The starting design is a nanobody of 124 residues directed at a DUF3108 domain-containing protein from a Gemmatimonadota bacterium.

Target sequence: MCFSKTMCSLLLTLPGGLYATGFGLPPEAAAAQVVDVDEGTFIVELDGRRMGTERFRIRRSGIGDNMRTIAQATLEIVEGGLGQTVQSGISTLGAGMSLDLYDVKVSAPSELSVLLERHGDRMVSVTSSETGVEEREYRQVQARTPTVLLDHFFAHHYFFITPYQAIGGTNLSVILPRPGGQSTGTLRMIGVEPLAFETVTVQAQRLELRLDGAVHEIWLDGQSRVLQVRIRSQGYLAQRITPPS

Starting nanobody: EVQLVESGGGLVQPGGSLRLSCAASGFIFSKYWMSWVRQAPGKGLEWVAVISLDGDTTDYVDSVKGRFTISRDNAKKSLYLQMNSLRAEDTAVYYCARVGLFGWEPSPSNIQVRGQGTLVTVSS

Here is the predicted structure of the unmutated complex.
Amino acid sequence: MCFSKTMCSLLLTLPGGLYATGFGLPPEAAAAQVVDVDEGTFIVELDGRRMGTERFRIRRSGIGDNMRTIAQATLEIVEGGLGQTVQSGISTLGAGMSLDLYDVKVSAPSELSVLLERHGDRMVSVTSSETGVEEREYRQVQARTPTVLLDHFFAHHYFFITPYQAIGGTNLSVILPRPGGQSTGTLRMIGVEPLAFETVTVQAQRLELRLDGAVHEIWLDGQSRVLQVRIRSQGYLAQRITPPS
Amino acid sequence: EVQLVESGGGLVQPGGSLRLSCAASGFIFSKYWMSWVRQAPGKGLEWVAVISLDGDTTDYVDSVKGRFTISRDNAKKSLYLQMNSLRAEDTAVYYCARVGLFGWEPSPSNIQVRGQGTLVTVSS
Repeated sequence: MCFSKTMCSLLLTLPGGLYATGFGLPPEAAAAQVVDVDEGTFIVELDGRRMGTERFRIRRSGIGDNMRTIAQATLEIVEGGLGQTVQSGISTLGAGMSLDLYDVKVSAPSELSVLLERHGDRMVSVTSSETGVEEREYRQVQARTPTVLLDHFFAHHYFFITPYQAIGGTNLSVILPRPGGQSTGTLRMIGVEPLAFETVTVQAQRLELRLDGAVHEIWLDGQSRVLQVRIRSQGYLAQRITPPS
Repeated sequence: EVQLVESGGGLVQPGGSLRLSCAASGFIFSKYWMSWVRQAPGKGLEWVAVISLDGDTTDYVDSVKGRFTISRDNAKKSLYLQMNSLRAEDTAVYYCARVGLFGWEPSPSNIQVRGQGTLVTVSS
């Protein structure tokens, strides 16, 4: 809901952007500073068994060098009768979506949280668990090797590597915040192919990320929104319930 | 040593105004959503307001909409709550809180760190 019509009507610059839904609606007449990038649900499977869902939302605010892209997600997995909820948030800066902050909380079976924060050319991570508090540092290290983050079972995280897709391949430094580590991977564009959903088939751009001896296959729509992620060697598959419109 | 220190509470008559302040230290303030939560005597925590890291998105619990305004100054590492048209039911200890990047809406369960609080009393 707009807070008041008076607040909505006094900016004389033509609004050319998109509204965002969320905590507070921006005024109708405001500049397009908040954009809904994507929102949806993945079905998460492991070894052919449905494990649960990942619900997520990605929004973008600001412009130019001050642009922020923020993703929030909830993963709910049931395995062997045990439920687990994992909540996460990523904040990135600029058009290249440079990693700035990551926050994740696991509620069950044991509580775990990781807060990872950019301090200049380093990433500082604090992990809190039942056994105590650990601090780690990662170098955000090579000017020509972008640093990105992927966390376990979060398919929406692959959106944040899409600025680096290239036909000839791009080396990435990948932070793996749980259980903690950093590896080099190579991201390549493969091509466009059909991807089937229950009621529709869409044309999807497929990428491959080679990381730690595994191939992560990623399918994107025409706006680089993630439709599906598969890691065959790990039995992992996440597919959108429905493709975004 | 994350610290959040609230100030500006006090005794005020119904219909009056107060401005709460919160000074933050020990973390990079501009990277976090911030919130005000309150606890009325004998009650649980209630979320009051939330503000995005650069200040461009705010939201409020329905009972304070139009009366309260959350704001922040990232250069001063400070969070504010302007409270107008105060009512007796606004009497509570008010806490400045750092919010995690979780979920679709603010709630007390998203609080990572909070301060010691500042008491606001609205006497009828």

Numbering is sequential along each chain and follows no antibody scheme. Structures and outcomes are computed rather than measured, with each substitution judged from the predicted interface.

The nanobody lies across the target's β-strands. In CDR3, binder L101 rests on target G89, I90 and L101, with binder F102 alongside, while binder G103, W104 and Q112 reach target Q72, R57 and D103, respectively. CDR1 residues I28, K31 and Y32 meet the target around D100, E117 and H119, and L53 of CDR2 touches target R68. Each variant is built on, and compared with, the best design so far, called the reference.

## Variant 1: L101R

Binder L101 lies against target G89, I90 and L101, and its backbone hydrogen bonds to target G89 and D103. Arginine here is computed to be strongly unfavorable. No reliable pose emerges, probably because a long, charged side chain fits poorly on this largely nonpolar patch.

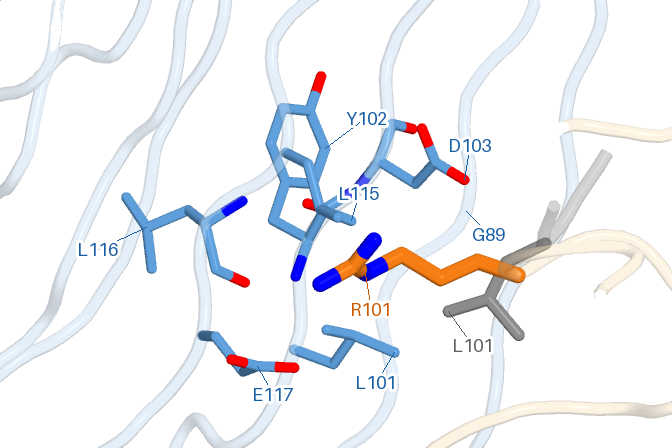
L101R overlaid on the earlier pose near target G89, L101 and D103, with the old side chain gray, the new one orange and target residues blue. In every panel, a dashed line is a polar contact in that particular model; the discussion ignores those that don't recur across predictions.

## Variant 2: D56S+F102Q

In CDR2, D56 grazes target V34 and S61, while F102 in CDR3 covers target Q87, S88, D103, V104 and K105. The pair gives a predicted loss. The binder's placement becomes uncertain, plausibly through loss of the aromatic ring, although the two effects are not separated.

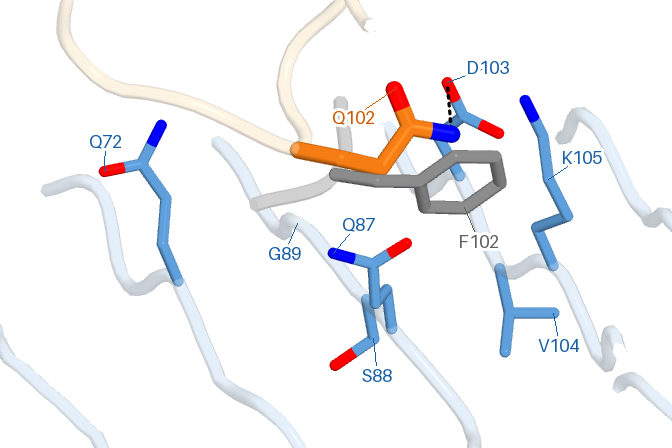
F102Q beside target Q87, S88, D103 and K105.

## Variant 3: Y32I

Y32 in CDR1 contacts target L101, L115 and E117, hydrogen bonding to the last. Isoleucine is computed to be unfavorable. The complex cannot be modelled confidently, perhaps because isoleucine has neither tyrosine's reach nor its hydroxyl.

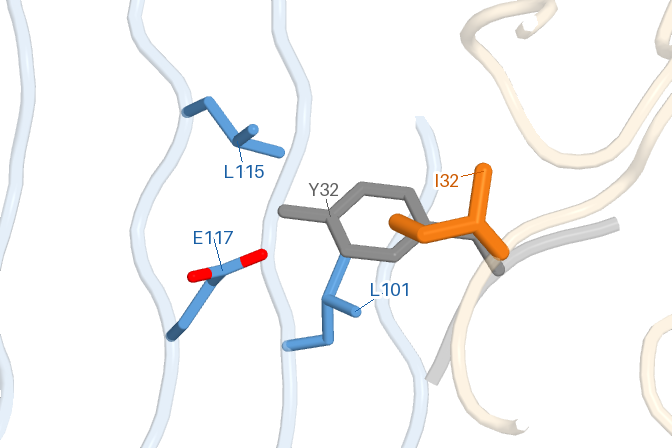
Y32I with target L101, L115 and E117.

## Variant 4: Q112I

Binder Q112 hydrogen bonds to target D103. Its replacement brings a predicted loss and leaves no dependable pose. A likely reason is that a hydrocarbon side chain cannot donate a hydrogen bond to the carboxylate.

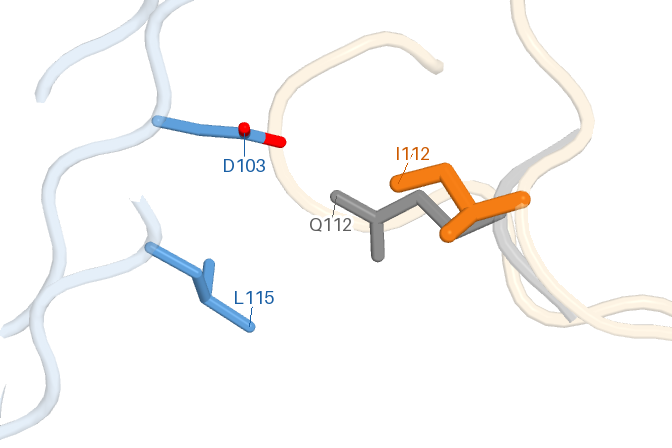
Q112I overlaid on the earlier pose near target D103 and L115.

## Variant 5: W33F+E105I

W33 in CDR1 only brushes target I70, and E105 in CDR3 has no consistent partner. The combination is computed to be favorable and becomes the reference. F33 settles against target I70, while I105 still makes no lasting contact. Binder L101 gains a backbone hydrogen bond to target Q72, and binder I28 loses target H119. The smaller ring may fit better, but neither substitution can be credited alone.

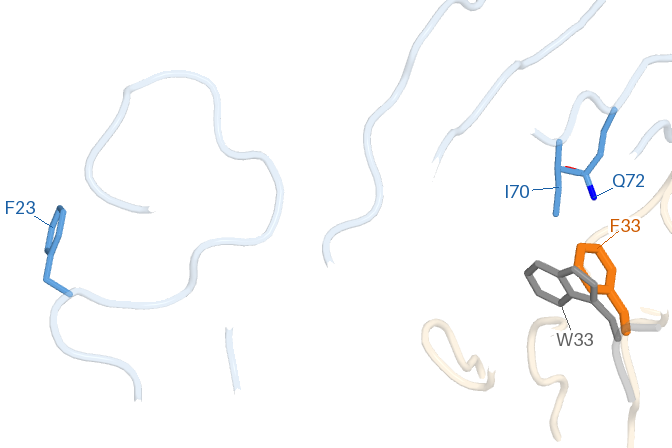
W33F near target F23, I70 and Q72.

## Variant 6: L101F

Binder L101 now sits against target G89, I90, S91 and L101. Phenylalanine produces a large predicted loss, with no convincing pose. Hydrophobicity alone seems insufficient, and the rigid ring may be too bulky for the space.

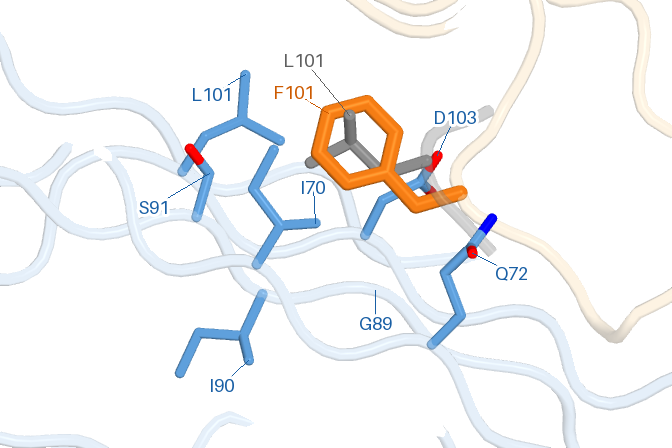
L101F among target I70, G89, I90, S91 and L101.

## Variant 7: Y32T+F102L

Binder Y32 touches target L101, L115 and E117, and binder F102 touches target Q87, S88, D103 and K105. Replacing both is computed to be strongly unfavorable. The binder has no well-defined placement, possibly because smaller side chains cannot cover what the rings did. Each substitution's share is unknown.

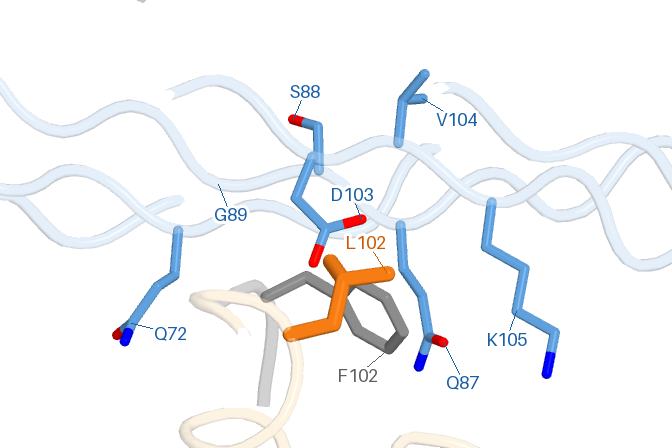
F102L beside target Q87, S88, D103 and K105.

## Variant 8: T57E

T57 in CDR2 makes only marginal contact with target V34. Glutamate yields a predicted gain and is carried forward. E57 forms a salt bridge with target R59, and binder L101 picks up target I70. The new charge pair probably helps anchor CDR2.

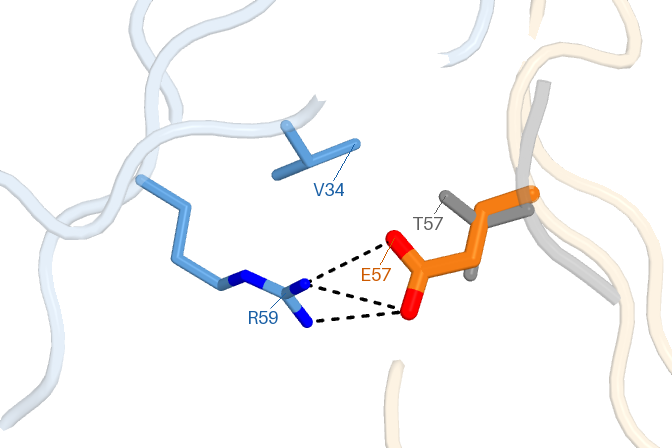
T57E with target V34 and R59.

## Variant 9: G100A

G100 in CDR3 scarcely reaches target D103. Alanine is computed to be strongly favorable and joins the reference. Its own contact remains marginal, but binder L101 now presses on target D103, and the backbone of binder G103 regains its hydrogen bond to target Q72. Being less flexible than glycine, alanine may hold the loop in a shape that seats its neighbors.

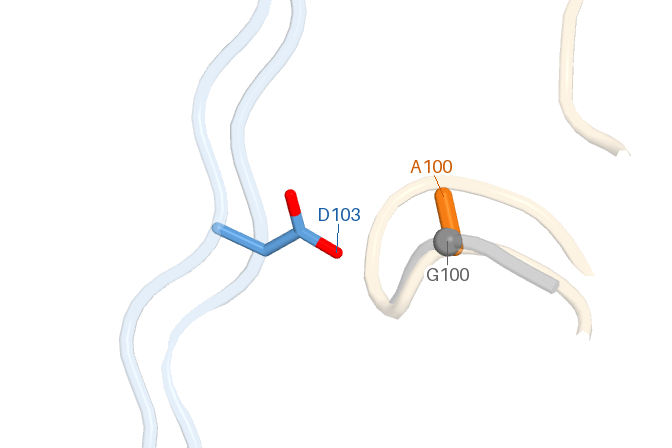
G100A near target D103.

## Variant 10: D56N+S109P

In this reference, binder D56 hydrogen bonds to target S61, and the backbone of S109 in CDR3 bonds to target K105. The result is a predicted loss. Both bonds disappear, and binder L101 loses its packing on target L101 and D103, although binder D54 takes over the bond to S61. Proline may distort CDR3, but its effect is not isolated.

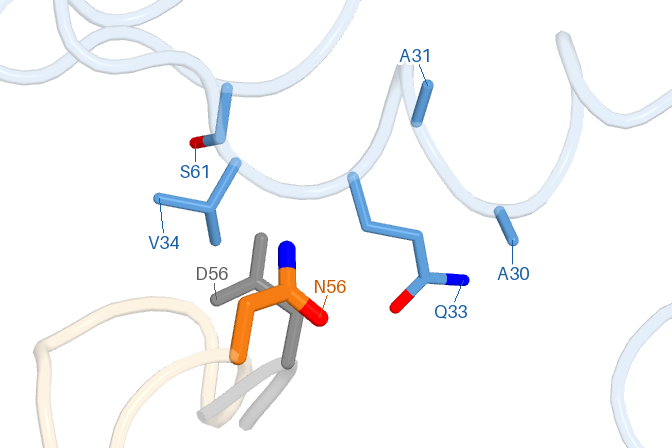
D56N near target V34 and S61.

## Variant 11: L101S

Binder L101 is surrounded by target I70, G89, I90, S91, L101 and D103. A large predicted loss follows the change to serine. S101 keeps the backbone bonds and adds hydrogen bonds to target G89 and D103, but the packing vanishes, and binder I28 and G103 lose target E117 and Q72, respectively. Polar bonds apparently cannot replace leucine's nonpolar fit.

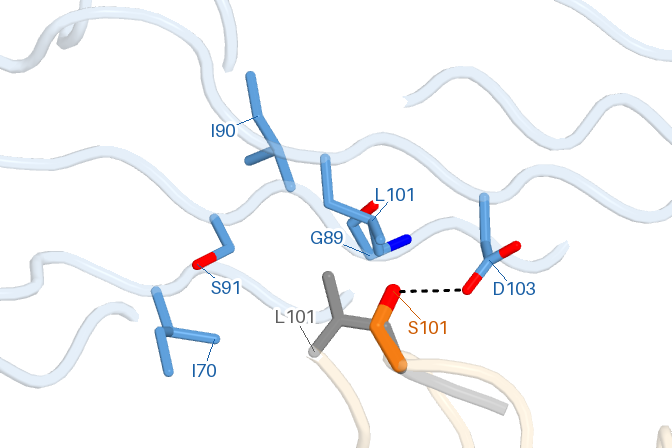
L101S among target I70, G89, L101 and D103.

## Variant 12: F102S

The ring of binder F102 spans target Q87, S88, D103 and K105. Serine is computed to be unfavorable. It still touches Q87 and S88 and hydrogen bonds to D103, but no longer reaches K105. Target D103 also loses packing from binder L101 and its bond to binder Q112, suggesting that the ring supports neighboring contacts.

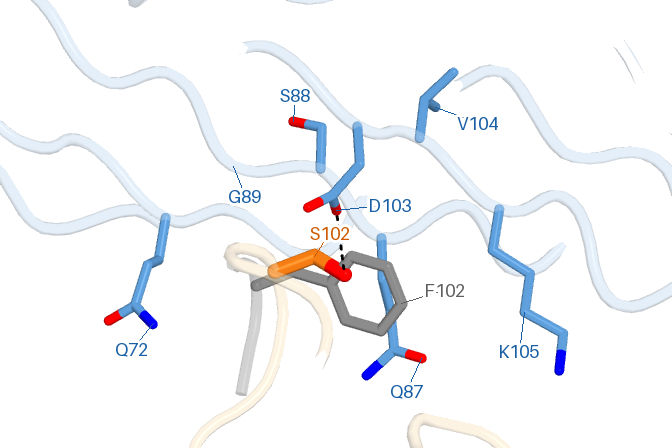
F102S beside target Q87, S88, D103 and K105.

## Variant 13: K31G+D56K

K31 in CDR1 forms a salt bridge with target D100, touches target E117 and hydrogen bonds to the backbone of target R118, while binder D56 bonds to target S61. Together the substitutions give a large predicted loss. G31 merely skims target L101, K56 does likewise at target A31, and binder I28 loses target E117. Lost polar contacts in either loop could be responsible.

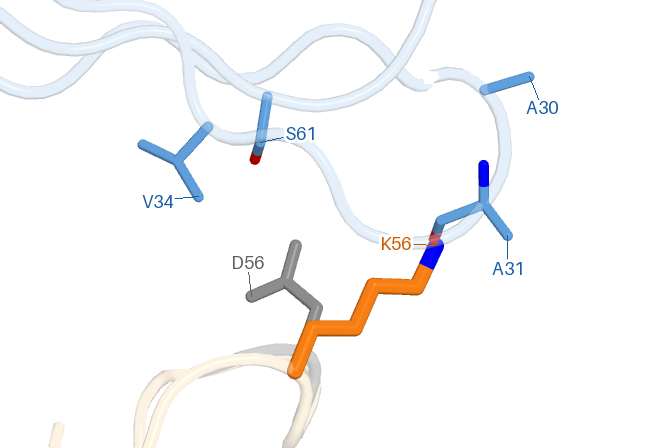
D56K near target A31, V34 and S61.

## Variant 14: A100P

Binder A100 lightly touches target D103. Proline is computed to be unfavorable. That light contact persists, but binder L101 loses packing on target I70 and D103, and binder G103 loses its bond to target Q72. Proline probably constrains the loop in a less suitable shape than alanine does.

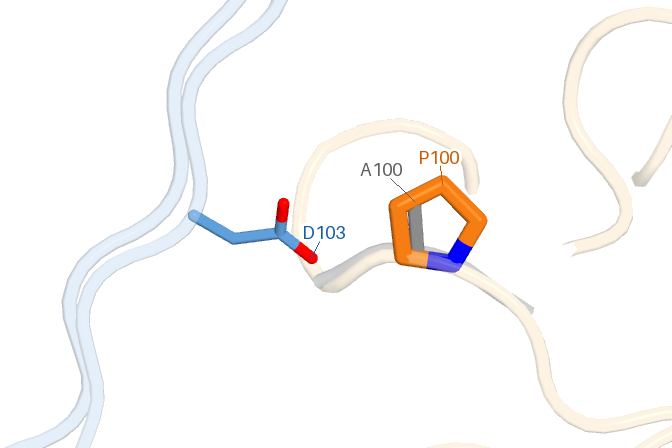
A100P near target D103.

## Variant 15: S109D

Binder S109 hydrogen bonds through its backbone to target K105. Aspartate is computed to be about neutral, so the reference stands. The bond survives, as might be expected of a main-chain contact, and no salt bridge appears.

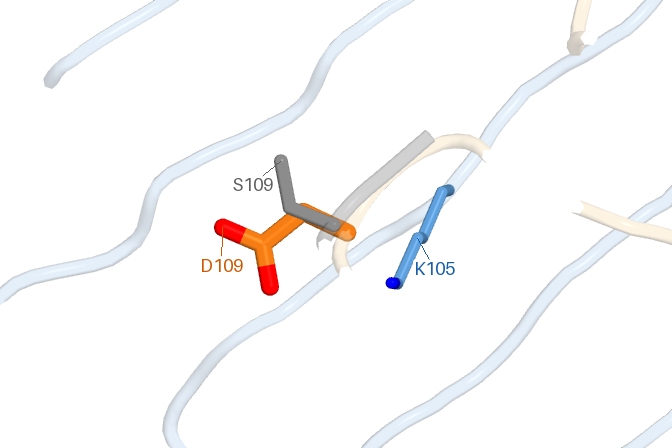
S109D with target K105.

## Variant 16: I28Y

I28 in CDR1 leans on target E117 and H119. Tyrosine makes little predicted difference and is not retained. Y28 keeps only H119, and binder Y32 loses its packing on target E117, suggesting that this packing contributes little.

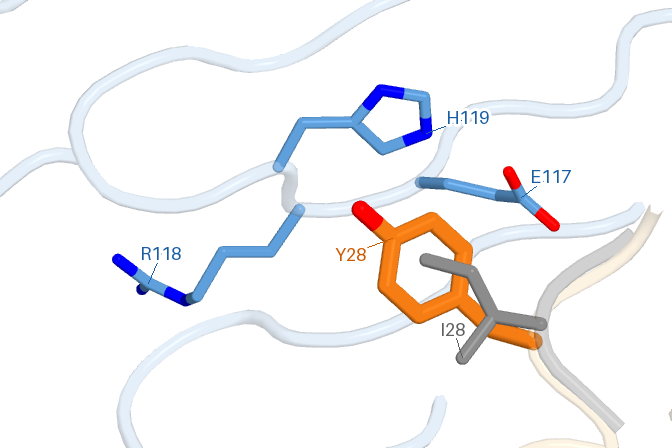
I28Y beside target E117, R118 and H119.

## Variant 17: I28N

Asparagine replaces the same isoleucine, which contacts target E117 and H119. The prediction is essentially unchanged, and the reference keeps I28. N28 touches and hydrogen bonds to E117, which gains a salt bridge with binder K31 but loses packing from binder Y32. These changes may offset one another.

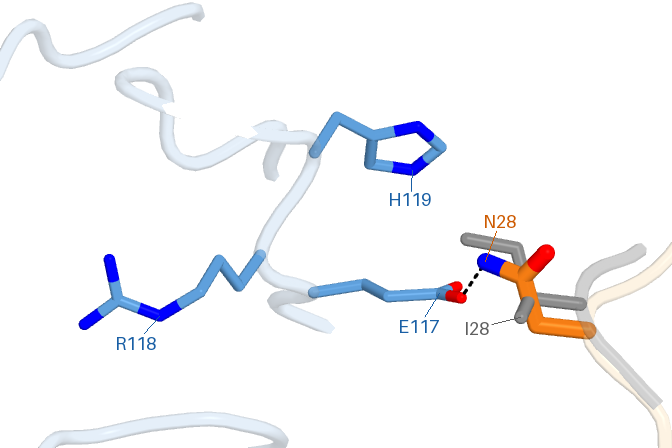
I28N beside target E117, R118 and H119.

## The resulting design

The best design carries W33F+T57E+G100A+E105I. It shows a large predicted gain over the start, and its interface is modelled with confidence.

Final nanobody: EVQLVESGGGLVQPGGSLRLSCAASGFIFSKYFMSWVRQAPGKGLEWVAVISLDGDETDYVDSVKGRFTISRDNAKKSLYLQMNSLRAEDTAVYYCARVALFGWIPSPSNIQVRGQGTLVTVSS

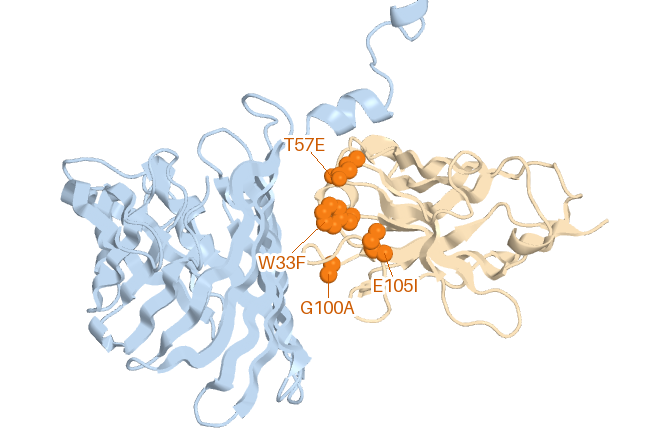
The final complex, with the target pale blue, the binder pale orange and side chains that differ from the start as orange spheres.

## What the target favors

The predictions favor an interface centered on CDR3. Binder position 101 calls for leucine against target I70, G89, I90, S91 and L101, since charged, aromatic and small polar replacements all bring large predicted losses. Phenylalanine is preferred at binder position 102, hydrogen-bonding glutamine at 112, and alanine over glycine or proline at 100.

In CDR1, the predictions favor Y32, whose ring and hydroxyl meet target L101, L115 and E117. In CDR2 they favor an acidic residue at 57, opposite target R59. Binder K31, facing target D100, and binder D56, facing target S61, appear worth keeping, as does F33 with I105, although that evidence comes only from paired substitutions.

Binder position 28 tolerates tyrosine or asparagine, and 109 tolerates aspartate. The changes to avoid, by these predictions, are altering the size or polarity of binder L101, removing the rings at 32 and 102, and placing proline at 100 or, less certainly, at 109.